# Antibody variants against a pyridoxamine 5'-phosphate oxidase family protein

The target was a pyridoxamine 5'-phosphate oxidase family protein from Bacillota.

Target sequence: MLTKKFKETLEYEGSVSLTSWGSDNHPHVTGTWISYLHLTNDERILAPAAGMHYLEEDIKVNDTIYLMLGVREVEGKNGYQGIGFRVSAKAKLISSGPDYAMMKEKYPFLRAVLELTPLEVEQLL

Starting Fv, with heavy (H:) and light (L:) chains each numbered sequentially: VH: QVQLQQSGPRLVRPSQTLSLTCAISGDYDEDFVYEYSWIRQSPSRGLEWLGRTFYTDEWSDDYAVSVKSRITVNPDTSRNQFTLQLNSVTPEDTALYYCARAGYAKDFGGEGGEYWGQGTLVTVSS VL: QSALTQPASVSGSPGQSITISCTGTSSDSKSWYHVSWYQQHPDKAPKVLLYELSNRQSGVSSRFSGSKSGNTASLTISGLQAEDQADYHCSSSGGSDKQVFGGGTKLTVL

Structure prediction before any mutation:
Amino acid sequence: MLTKKFKETLEYEGSVSLTSWGSDNHPHVTGTWISYLHLTNDERILAPAAGMHYLEEDIKVNDTIYLMLGVREVEGKNGYQGIGFRVSAKAKLISSGPDYAMMKEKYPFLRAVLELTPLEVEQLL
Amino acid sequence: QVQLQQSGPRLVRPSQTLSLTCAISGDYDEDFVYEYSWIRQSPSRGLEWLGRTFYTDEWSDDYAVSVKSRITVNPDTSRNQFTLQLNSVTPEDTALYYCARAGYAKDFGGEGGEYWGQGTLVTVSS
Amino acid sequence: QSALTQPASVSGSPGQSITISCTGTSSDSKSWYHVSWYQQHPDKAPKVLLYELSNRQSGVSSRFSGSKSGNTASLTISGLQAEDQADYHCSSSGGSDKQVFGGGTKLTVL
Repeated sequence: MLTKKFKETLEYEGSVSLTSWGSDNHPHVTGTWISYLHLTNDERILAPAAGMHYLEEDIKVNDTIYLMLGVREVEGKNGYQGIGFRVSAKAKLISSGPDYAMMKEKYPFLRAVLELTPLEVEQLL
Repeated sequence: QVQLQQSGPRLVRPSQTLSLTCAISGDYDEDFVYEYSWIRQSPSRGLEWLGRTFYTDEWSDDYAVSVKSRITVNPDTSRNQFTLQLNSVTPEDTALYYCARAGYAKDFGGEGGEYWGQGTLVTVSS
Repeated sequence: QSALTQPASVSGSPGQSITISCTGTSSDSKSWYHVSWYQQHPDKAPKVLLYELSNRQSGVSSRFSGSKSGNTASLTISGLQAEDQADYHCSSSGGSDKQVFGGGTKLTVL
């Protein structure tokens, strides 16, 4: 599911938007950096969460969130200078275990780890 | 504008406890996680990180291996200060001591600003 | 614990660009997110120039930029000015010690 182009994109910096929905049908948007994303061997994506309070509440009701990310340094479709992805993923916040411990060492400011299991990865550019 | 002001004694006898205070002036923002650190500098060892404390859901501490058994960093949020205590000092602890505060925005989780105190030269001798 | 190696000194003339290297023992590209660069004038405290490799602290000139390749981070100063004459330090996260500094580089502006 995570393509070679997707992995290449993670070698560069950019912002990542994260969109979640709760029971009140109001979307919430927060952000992180591409450089904070860690891929696991079983194709999960880990990110530090220091805030993300609306996202935390939303995923108790609807654990599917959407991500948007892209960079100018990687060639996208039809020779375009830039690439972008839309990702839908199941989201979970974890606060213990080996993934948490590894991420806490790298990002001491986090209160939890956002664990994303991709459902769909779409290259937009 | 964030400013860090250090205070404490400049001469400490061997075997005693070195205590320094760092007072912070400027905005405190509850949307940030703040990390409070002590660093020292000497000609022989250069810049040497000693330890830090920070609050997420509880206070957490990390200390350098070389001083771990002797060091404590204590926050005092009511006075907007934090302190260093280094027990059982020897002349090898003679150095210029700095405090620093780093801020991390909770929603993006990245580093924000880092500000250092002016430095306090501490001499450990008889 | 990881050692950070910097050249002892570098020099340049006003208006030129110079680069200061900081080489660690790890080539993991994700571990360099904690690289910071500091400027220290004589008898002054270090001042943060860059954090997380390439992000400028507020008030720092765009003449200062950061990058990395493999296990080497680089600070580049373009349009060199006399005021840039100082010591420059890099730091990164370490294993047991959460911050480790390089030995420092003395920049001389000729």

Every structure here was modelled, and every statement about binding is a prediction drawn from those models, not a measurement.

## L:p.His34Glu

Glutamate replaced the framework residue L:His34, which hydrogen-bonded to the backbone of target Lys106 and rested against target Tyr107. The mutant was predicted to bind more weakly than the start and was dropped. It could not be placed reliably on the target, so its contacts were unknown. A carboxylate probably made a poor substitute for a ring that can both pack and donate a hydrogen bond.

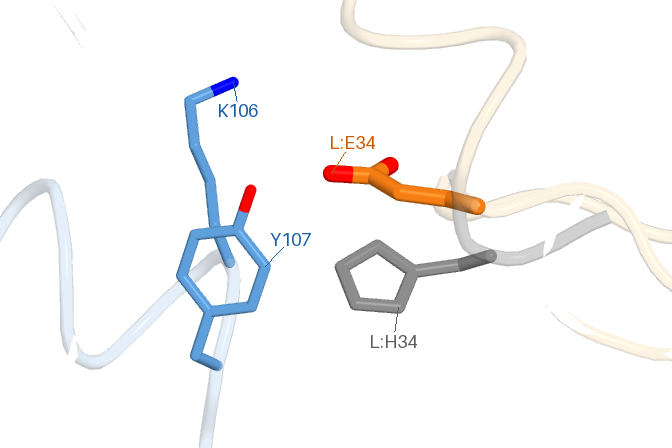
L:p.His34Glu, with the old side chain gray, the new one orange, and target Lys106 and Tyr107 blue. Each close-up shows one of several predicted models, with close polar atoms joined by dashes; some don't hold up in repeat predictions, and the text doesn't count them.

## H:p.Lys106Pro

In CDR-H3, H:Lys106 lay against target Ala50 and shared a main-chain hydrogen bond with target Gly51. With proline there, predicted affinity was lower, and lysine stayed. No dependable binding geometry emerged. Proline lacks an amide hydrogen and restricts the backbone, either of which could have upset the pairing.

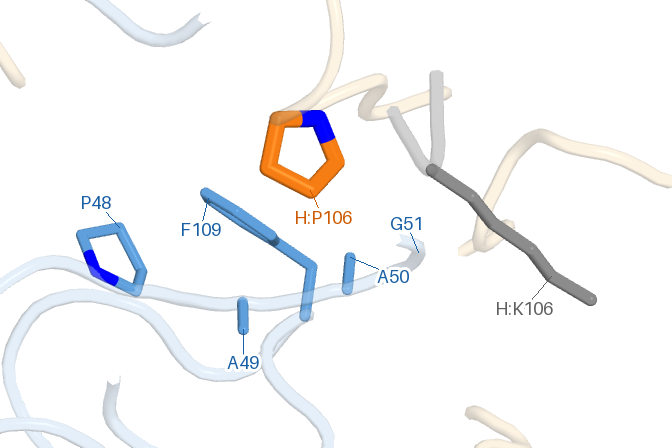
H:p.Lys106Pro laid onto the earlier pose, beside target Pro48, Ala50, Gly51 and Phe109.

## H:p.Phe108Ser

This edit put serine in place of H:Phe108, whose ring reached from CDR-H3 to target Ser15, Gly31, Thr32 and Trp33. By the model, the mutant was less likely to bind, so the start remained the best design so far. Its placement was uncertain, but a small polar side chain presumably left that patch uncovered.

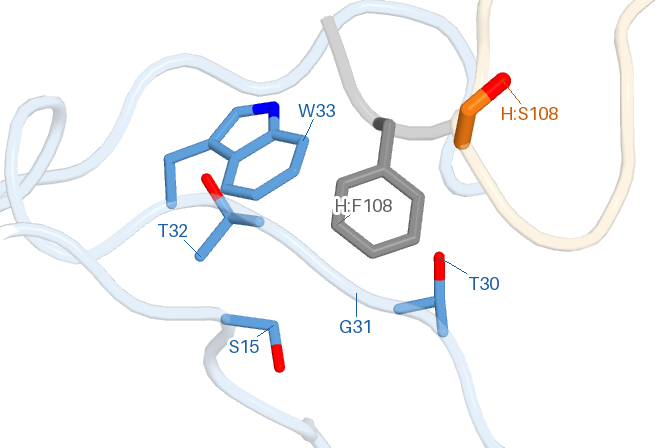
H:p.Phe108Ser with target Ser15 and Thr30 through Trp33.

## H:p.Glu111Arg

H:Glu111, a CDR-H3 residue that only grazed target Tyr36, became arginine. The charge reversal was predicted to strengthen binding and was carried forward. Arginine stayed just as peripheral, although L:His34 now packed against target Tyr36. Removing a negative charge may have helped indirectly; no new contact of the arginine explained the gain.

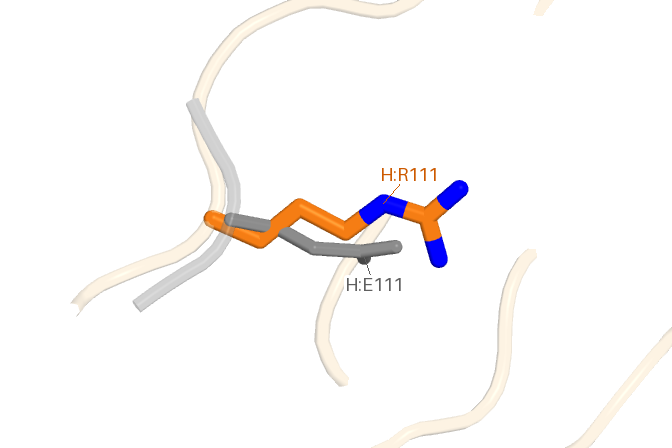
H:p.Glu111Arg, with no target residue near enough to draw.

## H:p.Phe108Met

Methionine replaced H:Phe108, which still covered target Ser15, Gly31, Thr32 and Trp33 and now also bonded to Gly31, backbone to backbone. Predicted affinity was about the same, and phenylalanine was retained. Methionine lost that bond and the Ser15 contact but kept the remaining packing. Set beside the serine result, this suggested that hydrophobic bulk mattered more than aromaticity.

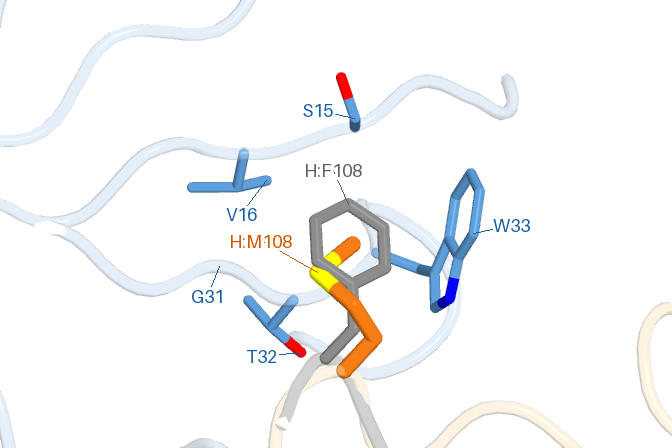
H:p.Phe108Met among target Ser15, Val16, Gly31, Thr32 and Trp33.

## H:p.Asp57Trp

In CDR-H2, H:Asp57 made marginal contact with target Arg111. Changing it to tryptophan left predicted binding essentially unchanged, and the edit was not kept. The indole leaned on target Arg111 and H:Thr56 met target Phe109, while L:His34 left target Tyr36. These gains and losses may have cancelled.

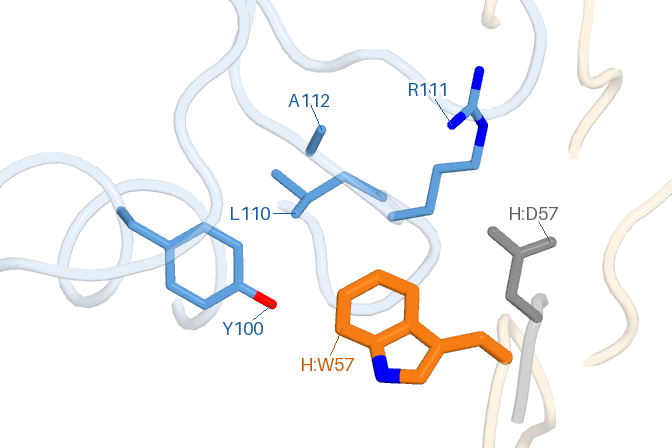
H:p.Asp57Trp near target Tyr100, Leu110, Arg111 and Ala112.

## H:p.Phe108Glu and L:p.His34Trp

This mutant paired glutamate at H:Phe108, on the target patch around Gly31 and Trp33, with tryptophan at L:His34, which touched target Tyr36 and Tyr107. It was predicted to bind far worse and was discarded. The model offered no trustworthy pose. Burying a charge where hydrophobic residues had fitted was plausibly costly, and tryptophan may have crowded its site, but the effects could not be separated.

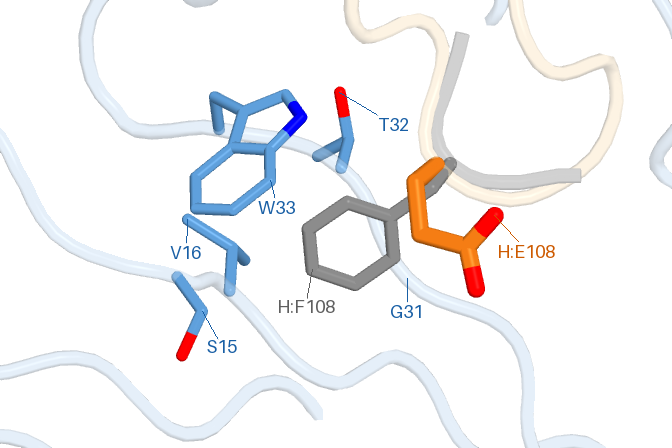
H:p.Phe108Glu with target Ser15, Val16, Gly31, Thr32 and Trp33.

## H:p.Phe54Ile

H:Phe54 in CDR-H2, seated on target Pro108 and Phe109, was changed to isoleucine. Predicted affinity was much higher, making this the best design so far. Isoleucine kept both partners, and H:Val33 and H:Thr56 also closed onto target Phe109. The smaller, branched side chain probably let its neighbours gather more snugly around the target's ring.

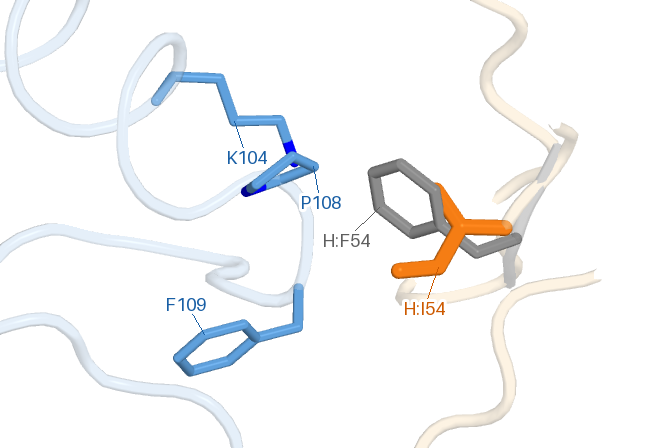
H:p.Phe54Ile beside target Lys104, Pro108 and Phe109.

## L:p.Lys30Tyr

Tyrosine replaced L:Lys30 of CDR-L1, which hydrogen-bonded to the target backbone at Leu10, Ile34 and Leu37 and lay along target Ser35 and His38. The mutant was predicted to bind worse and was set aside. Tyrosine found no lasting partner. Contacts elsewhere were reshuffled: H:Thr56 and H:Asp57 gained packing, but H:Arg52, H:Asp107 and L:Asp28 lost interactions. Lysine's ammonium group can serve several backbone carbonyls at once, which a phenol likely could not reproduce.

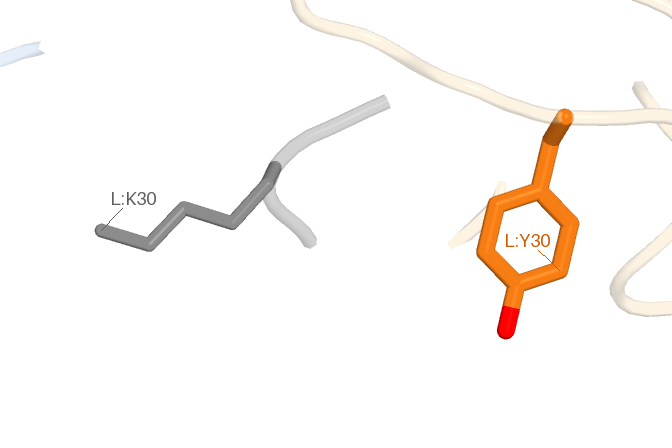
L:p.Lys30Tyr, with the old binder laid onto the new pose and no target residue in drawing range.

## L:p.Asp28Thr

L:Asp28, also in CDR-L1, formed a salt bridge with target Lys106. Substituting threonine was predicted to weaken binding, so aspartate stayed. Threonine held no stable contact, L:Tyr33 lost interactions with target Tyr12 and Glu13, and H:Gly109 lost its backbone bond to target Tyr36. The cost may have reflected both the missing charge and a disturbed loop.

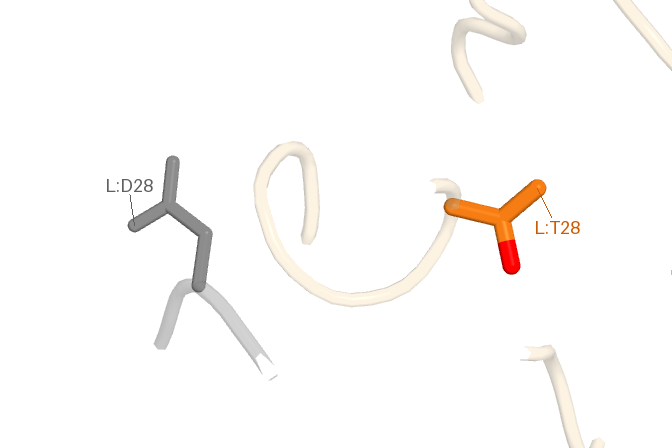
L:p.Asp28Thr, with the old binder superposed on the new pose and no target residue close enough to show.

## H:p.Arg111Leu and L:p.Gly95Val

Leucine replaced H:Arg111, which skimmed target Tyr36, and valine replaced L:Gly95 of CDR-L3, which scarcely reached target Glu105. The mutant was predicted to bind more tightly, and both edits were carried forward.

Neither new side chain engaged the target appreciably. Elsewhere, H:Thr56 met target Leu110, L:His34 bonded to the backbone of target Ser35, and L:Asp97 approached the like-charged target Glu105. The L:Asp28 salt bridge disappeared, as did hydrogen bonds from H:Gly109 and L:Tyr33. These mixed changes did not explain the gain, and neither edit could be credited alone.

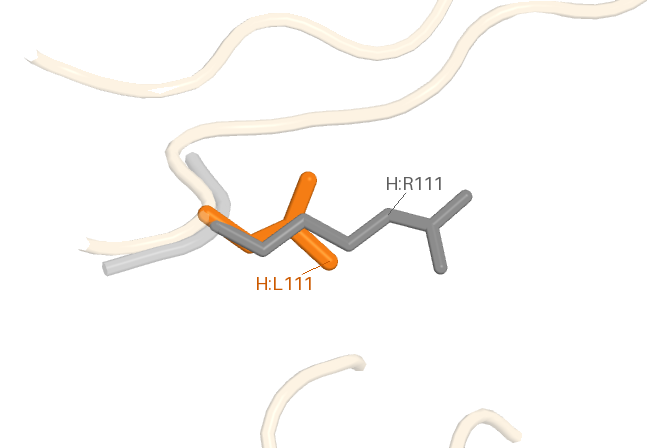
H:p.Arg111Leu, with no target residue within drawing distance.

## L:p.Asp28Thr in the new background

Threonine again replaced L:Asp28, which by now only brushed target Lys106. Predicted affinity was lower here too, and the edit was dropped. Threonine had no consistent partner, and the binder shifted. L:Tyr33 and L:His34 picked up target Lys106, while H:Arg52, L:Lys30 and L:Tyr33 lost contacts with target Pro108, Leu10 and Tyr12, respectively. With no salt bridge to lose this time, a role for aspartate in loop shape or longer-range attraction fitted both results better.

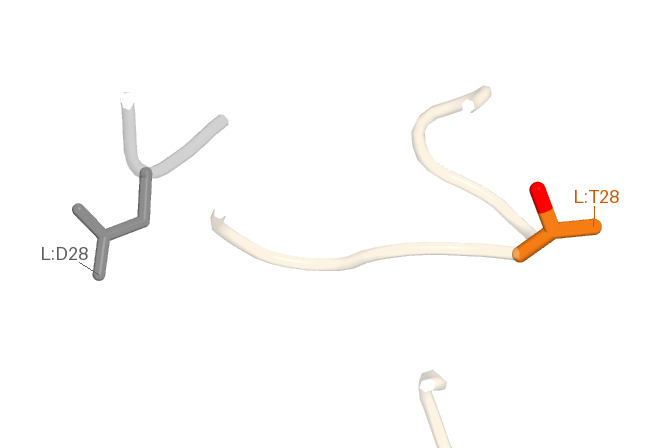
L:p.Asp28Thr in this background, with the old binder overlaid on the new pose and no target residue near enough to draw.

## H:p.Gly109Lys and L:p.Asp97Ile

H:Gly109 of CDR-H3, in glancing contact with target Tyr36, became lysine. Alongside it, L:Asp97 of CDR-L3, which sat against target Glu105 despite their shared charge, became isoleucine. The model made this mutant far less likely to bind, and neither edit was kept.

Isoleucine packed with target Glu105, Lys106 and Pro108 and made a main-chain bond to Glu105, whereas the new lysine had no settled contact. H:Asp107 gained packing with target Gly51, and L:His34 lost its bond to target Ser35. The contacts did not account for so large a drop. Lysine may have suited the loop poorly, but it was not tested alone.

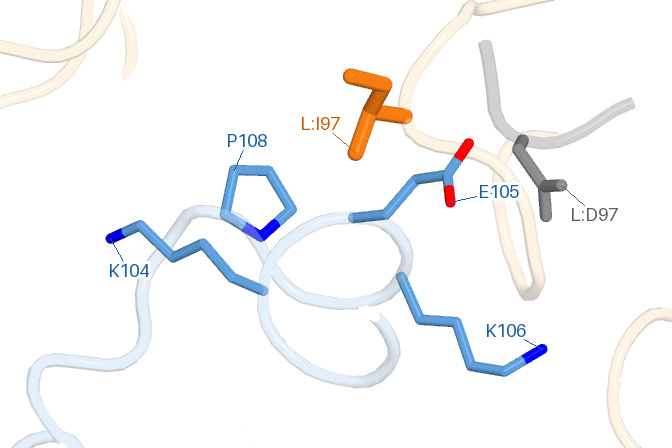
L:p.Asp97Ile, with the old binder laid onto the new pose, near target Lys104, Glu105, Lys106 and Pro108.

## L:p.Trp32Lys

The framework residue L:Trp32, which had no persistent target contact, was changed to lysine. Weaker binding was predicted, so tryptophan remained. Lysine just reached target Ser35. The L:Asp28 salt bridge returned and CDR-H3 gained backbone bonds, but H:Arg52, L:Lys30 and L:Tyr33 lost contacts with target Pro108, Leu10 and Tyr12. Tryptophan may have supported the neighbouring residues that did touch the target.

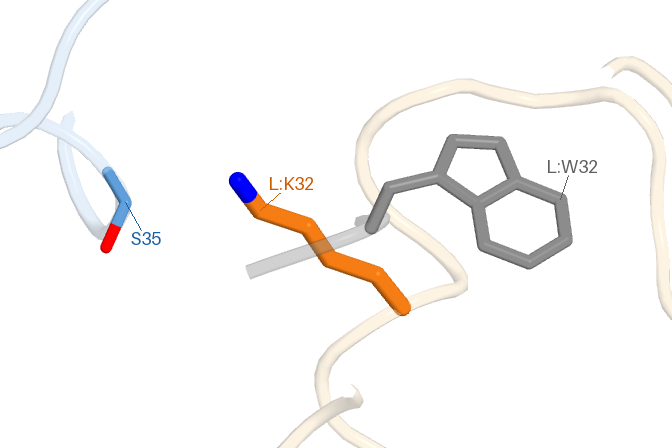
L:p.Trp32Lys next to target Ser35.

## L:p.Tyr33Arg

Arginine replaced the adjacent L:Tyr33, which spread across target Tyr12, Glu13 and Ser35 and bonded to the Glu13 backbone. This mutant was predicted to bind worse and was not retained. Arginine formed a salt bridge with target Glu13 and still touched Ser35, but gave up Tyr12. H:Arg52 and L:His34 also lost contacts, although CDR-H3 gained backbone bonds. The ion pair apparently did not repay the loss of the ring's broad packing.

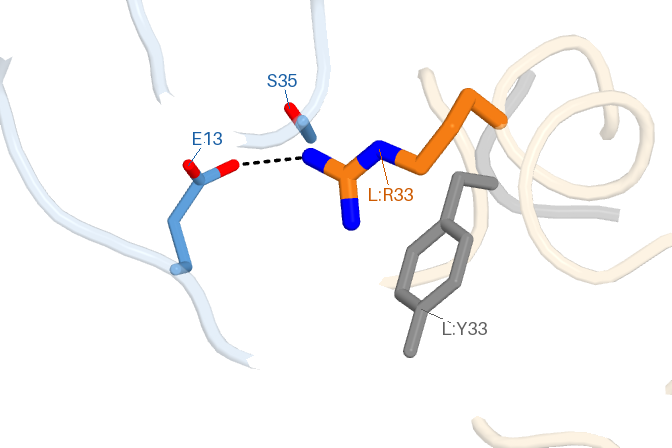
L:p.Tyr33Arg, with the old binder superposed on the new pose, beside target Glu13 and Ser35.

## H:p.Gly109Ala

This edit added a methyl group to H:Gly109, at the fringe of target Tyr36. The mutant was predicted to bind better and became the best design so far. Alanine touched target Phe109, and its backbone hydrogen-bonded to target Gly31 and Thr32. The backbone of H:Asp107 also gained bonds to target Thr30 and Gly31. Alanine probably steadied the loop against this target strand while fitting a space that may have been too small for lysine.

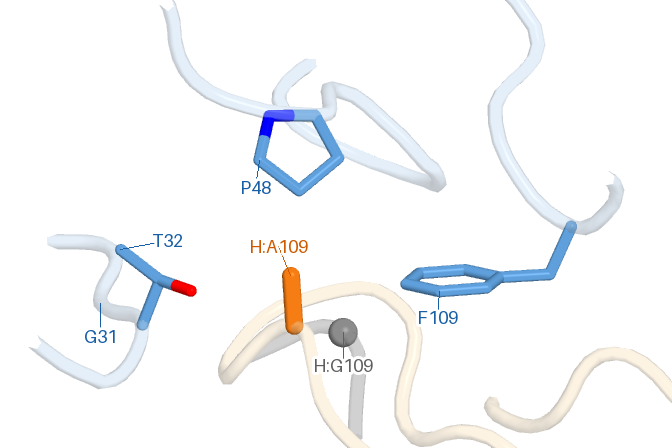
H:p.Gly109Ala among target Gly31, Thr32, Pro48 and Phe109.

## H:p.Asp107Glu

H:Asp107 in CDR-H3, hydrogen-bonded to target Thr30 and to the backbones of target Gly31 and Met52, was lengthened to glutamate. Predicted affinity hardly moved, and aspartate was kept. Glutamate preserved those bonds and added packing against target Gly51, suggesting that either acid could fill the role.

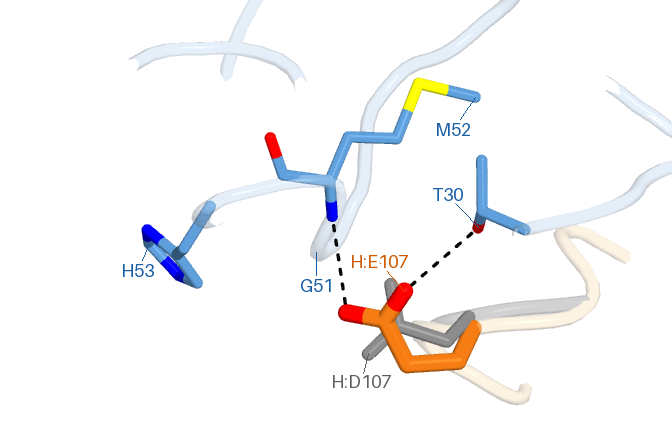
H:p.Asp107Glu with target Thr30, Gly51, Met52 and His53.

## The resulting design

The best design overall carried H:p.Phe54Ile, H:p.Gly109Ala, H:p.Glu111Leu (by way of arginine) and L:p.Gly95Val. It was predicted to bind far more tightly than the start, and its interface was modelled with confidence.

Its sequence: VH: QVQLQQSGPRLVRPSQTLSLTCAISGDYDEDFVYEYSWIRQSPSRGLEWLGRTIYTDEWSDDYAVSVKSRITVNPDTSRNQFTLQLNSVTPEDTALYYCARAGYAKDFAGLGGEYWGQGTLVTVSS VL: QSALTQPASVSGSPGQSITISCTGTSSDSKSWYHVSWYQQHPDKAPKVLLYELSNRQSGVSSRFSGSKSGNTASLTISGLQAEDQADYHCSSSGVSDKQVFGGGTKLTVL

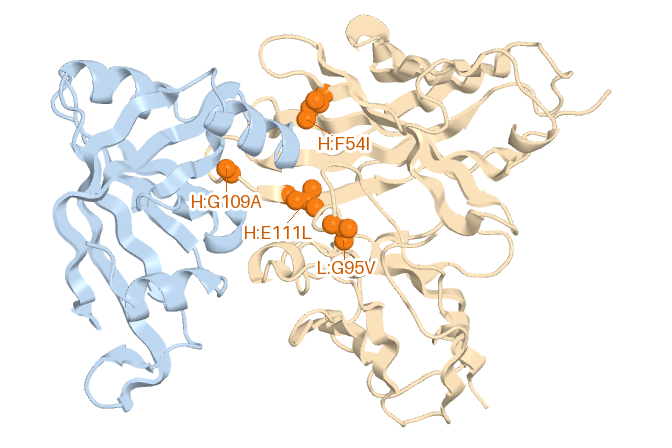
The whole final complex, with the target pale blue, the binder pale orange and side chains that differ from the start as orange spheres.

## What the predictions favored

The predictions favored a CDR-H3 that laid its backbone along target Thr30 to Thr32 and Gly51. That went with lysine over proline at H:106, either acid at H:107, a large hydrophobic residue at H:108 and alanine at H:109. Around target Pro108 and Phe109, they preferred compact isoleucine to phenylalanine at H:54, accompanied by H:Val33, H:Arg52, H:Thr56 and H:Tyr104. At the peripheral H:111, arginine outranked glutamate, and leucine together with L:Val95 did better still.

On the light chain, they favored L:Lys30 for bonding to the target backbone, and the rings of L:Tyr33 and L:His34 against target Tyr12, Glu13, Ser35 and Tyr36. L:Asp28 and L:Trp32 were worth preserving despite little direct contact.

The models argued against replacing those light-chain residues, and against a small polar side chain at H:108. Glutamate at H:108 and lysine at H:109 also looked best avoided, although each was seen only alongside another edit.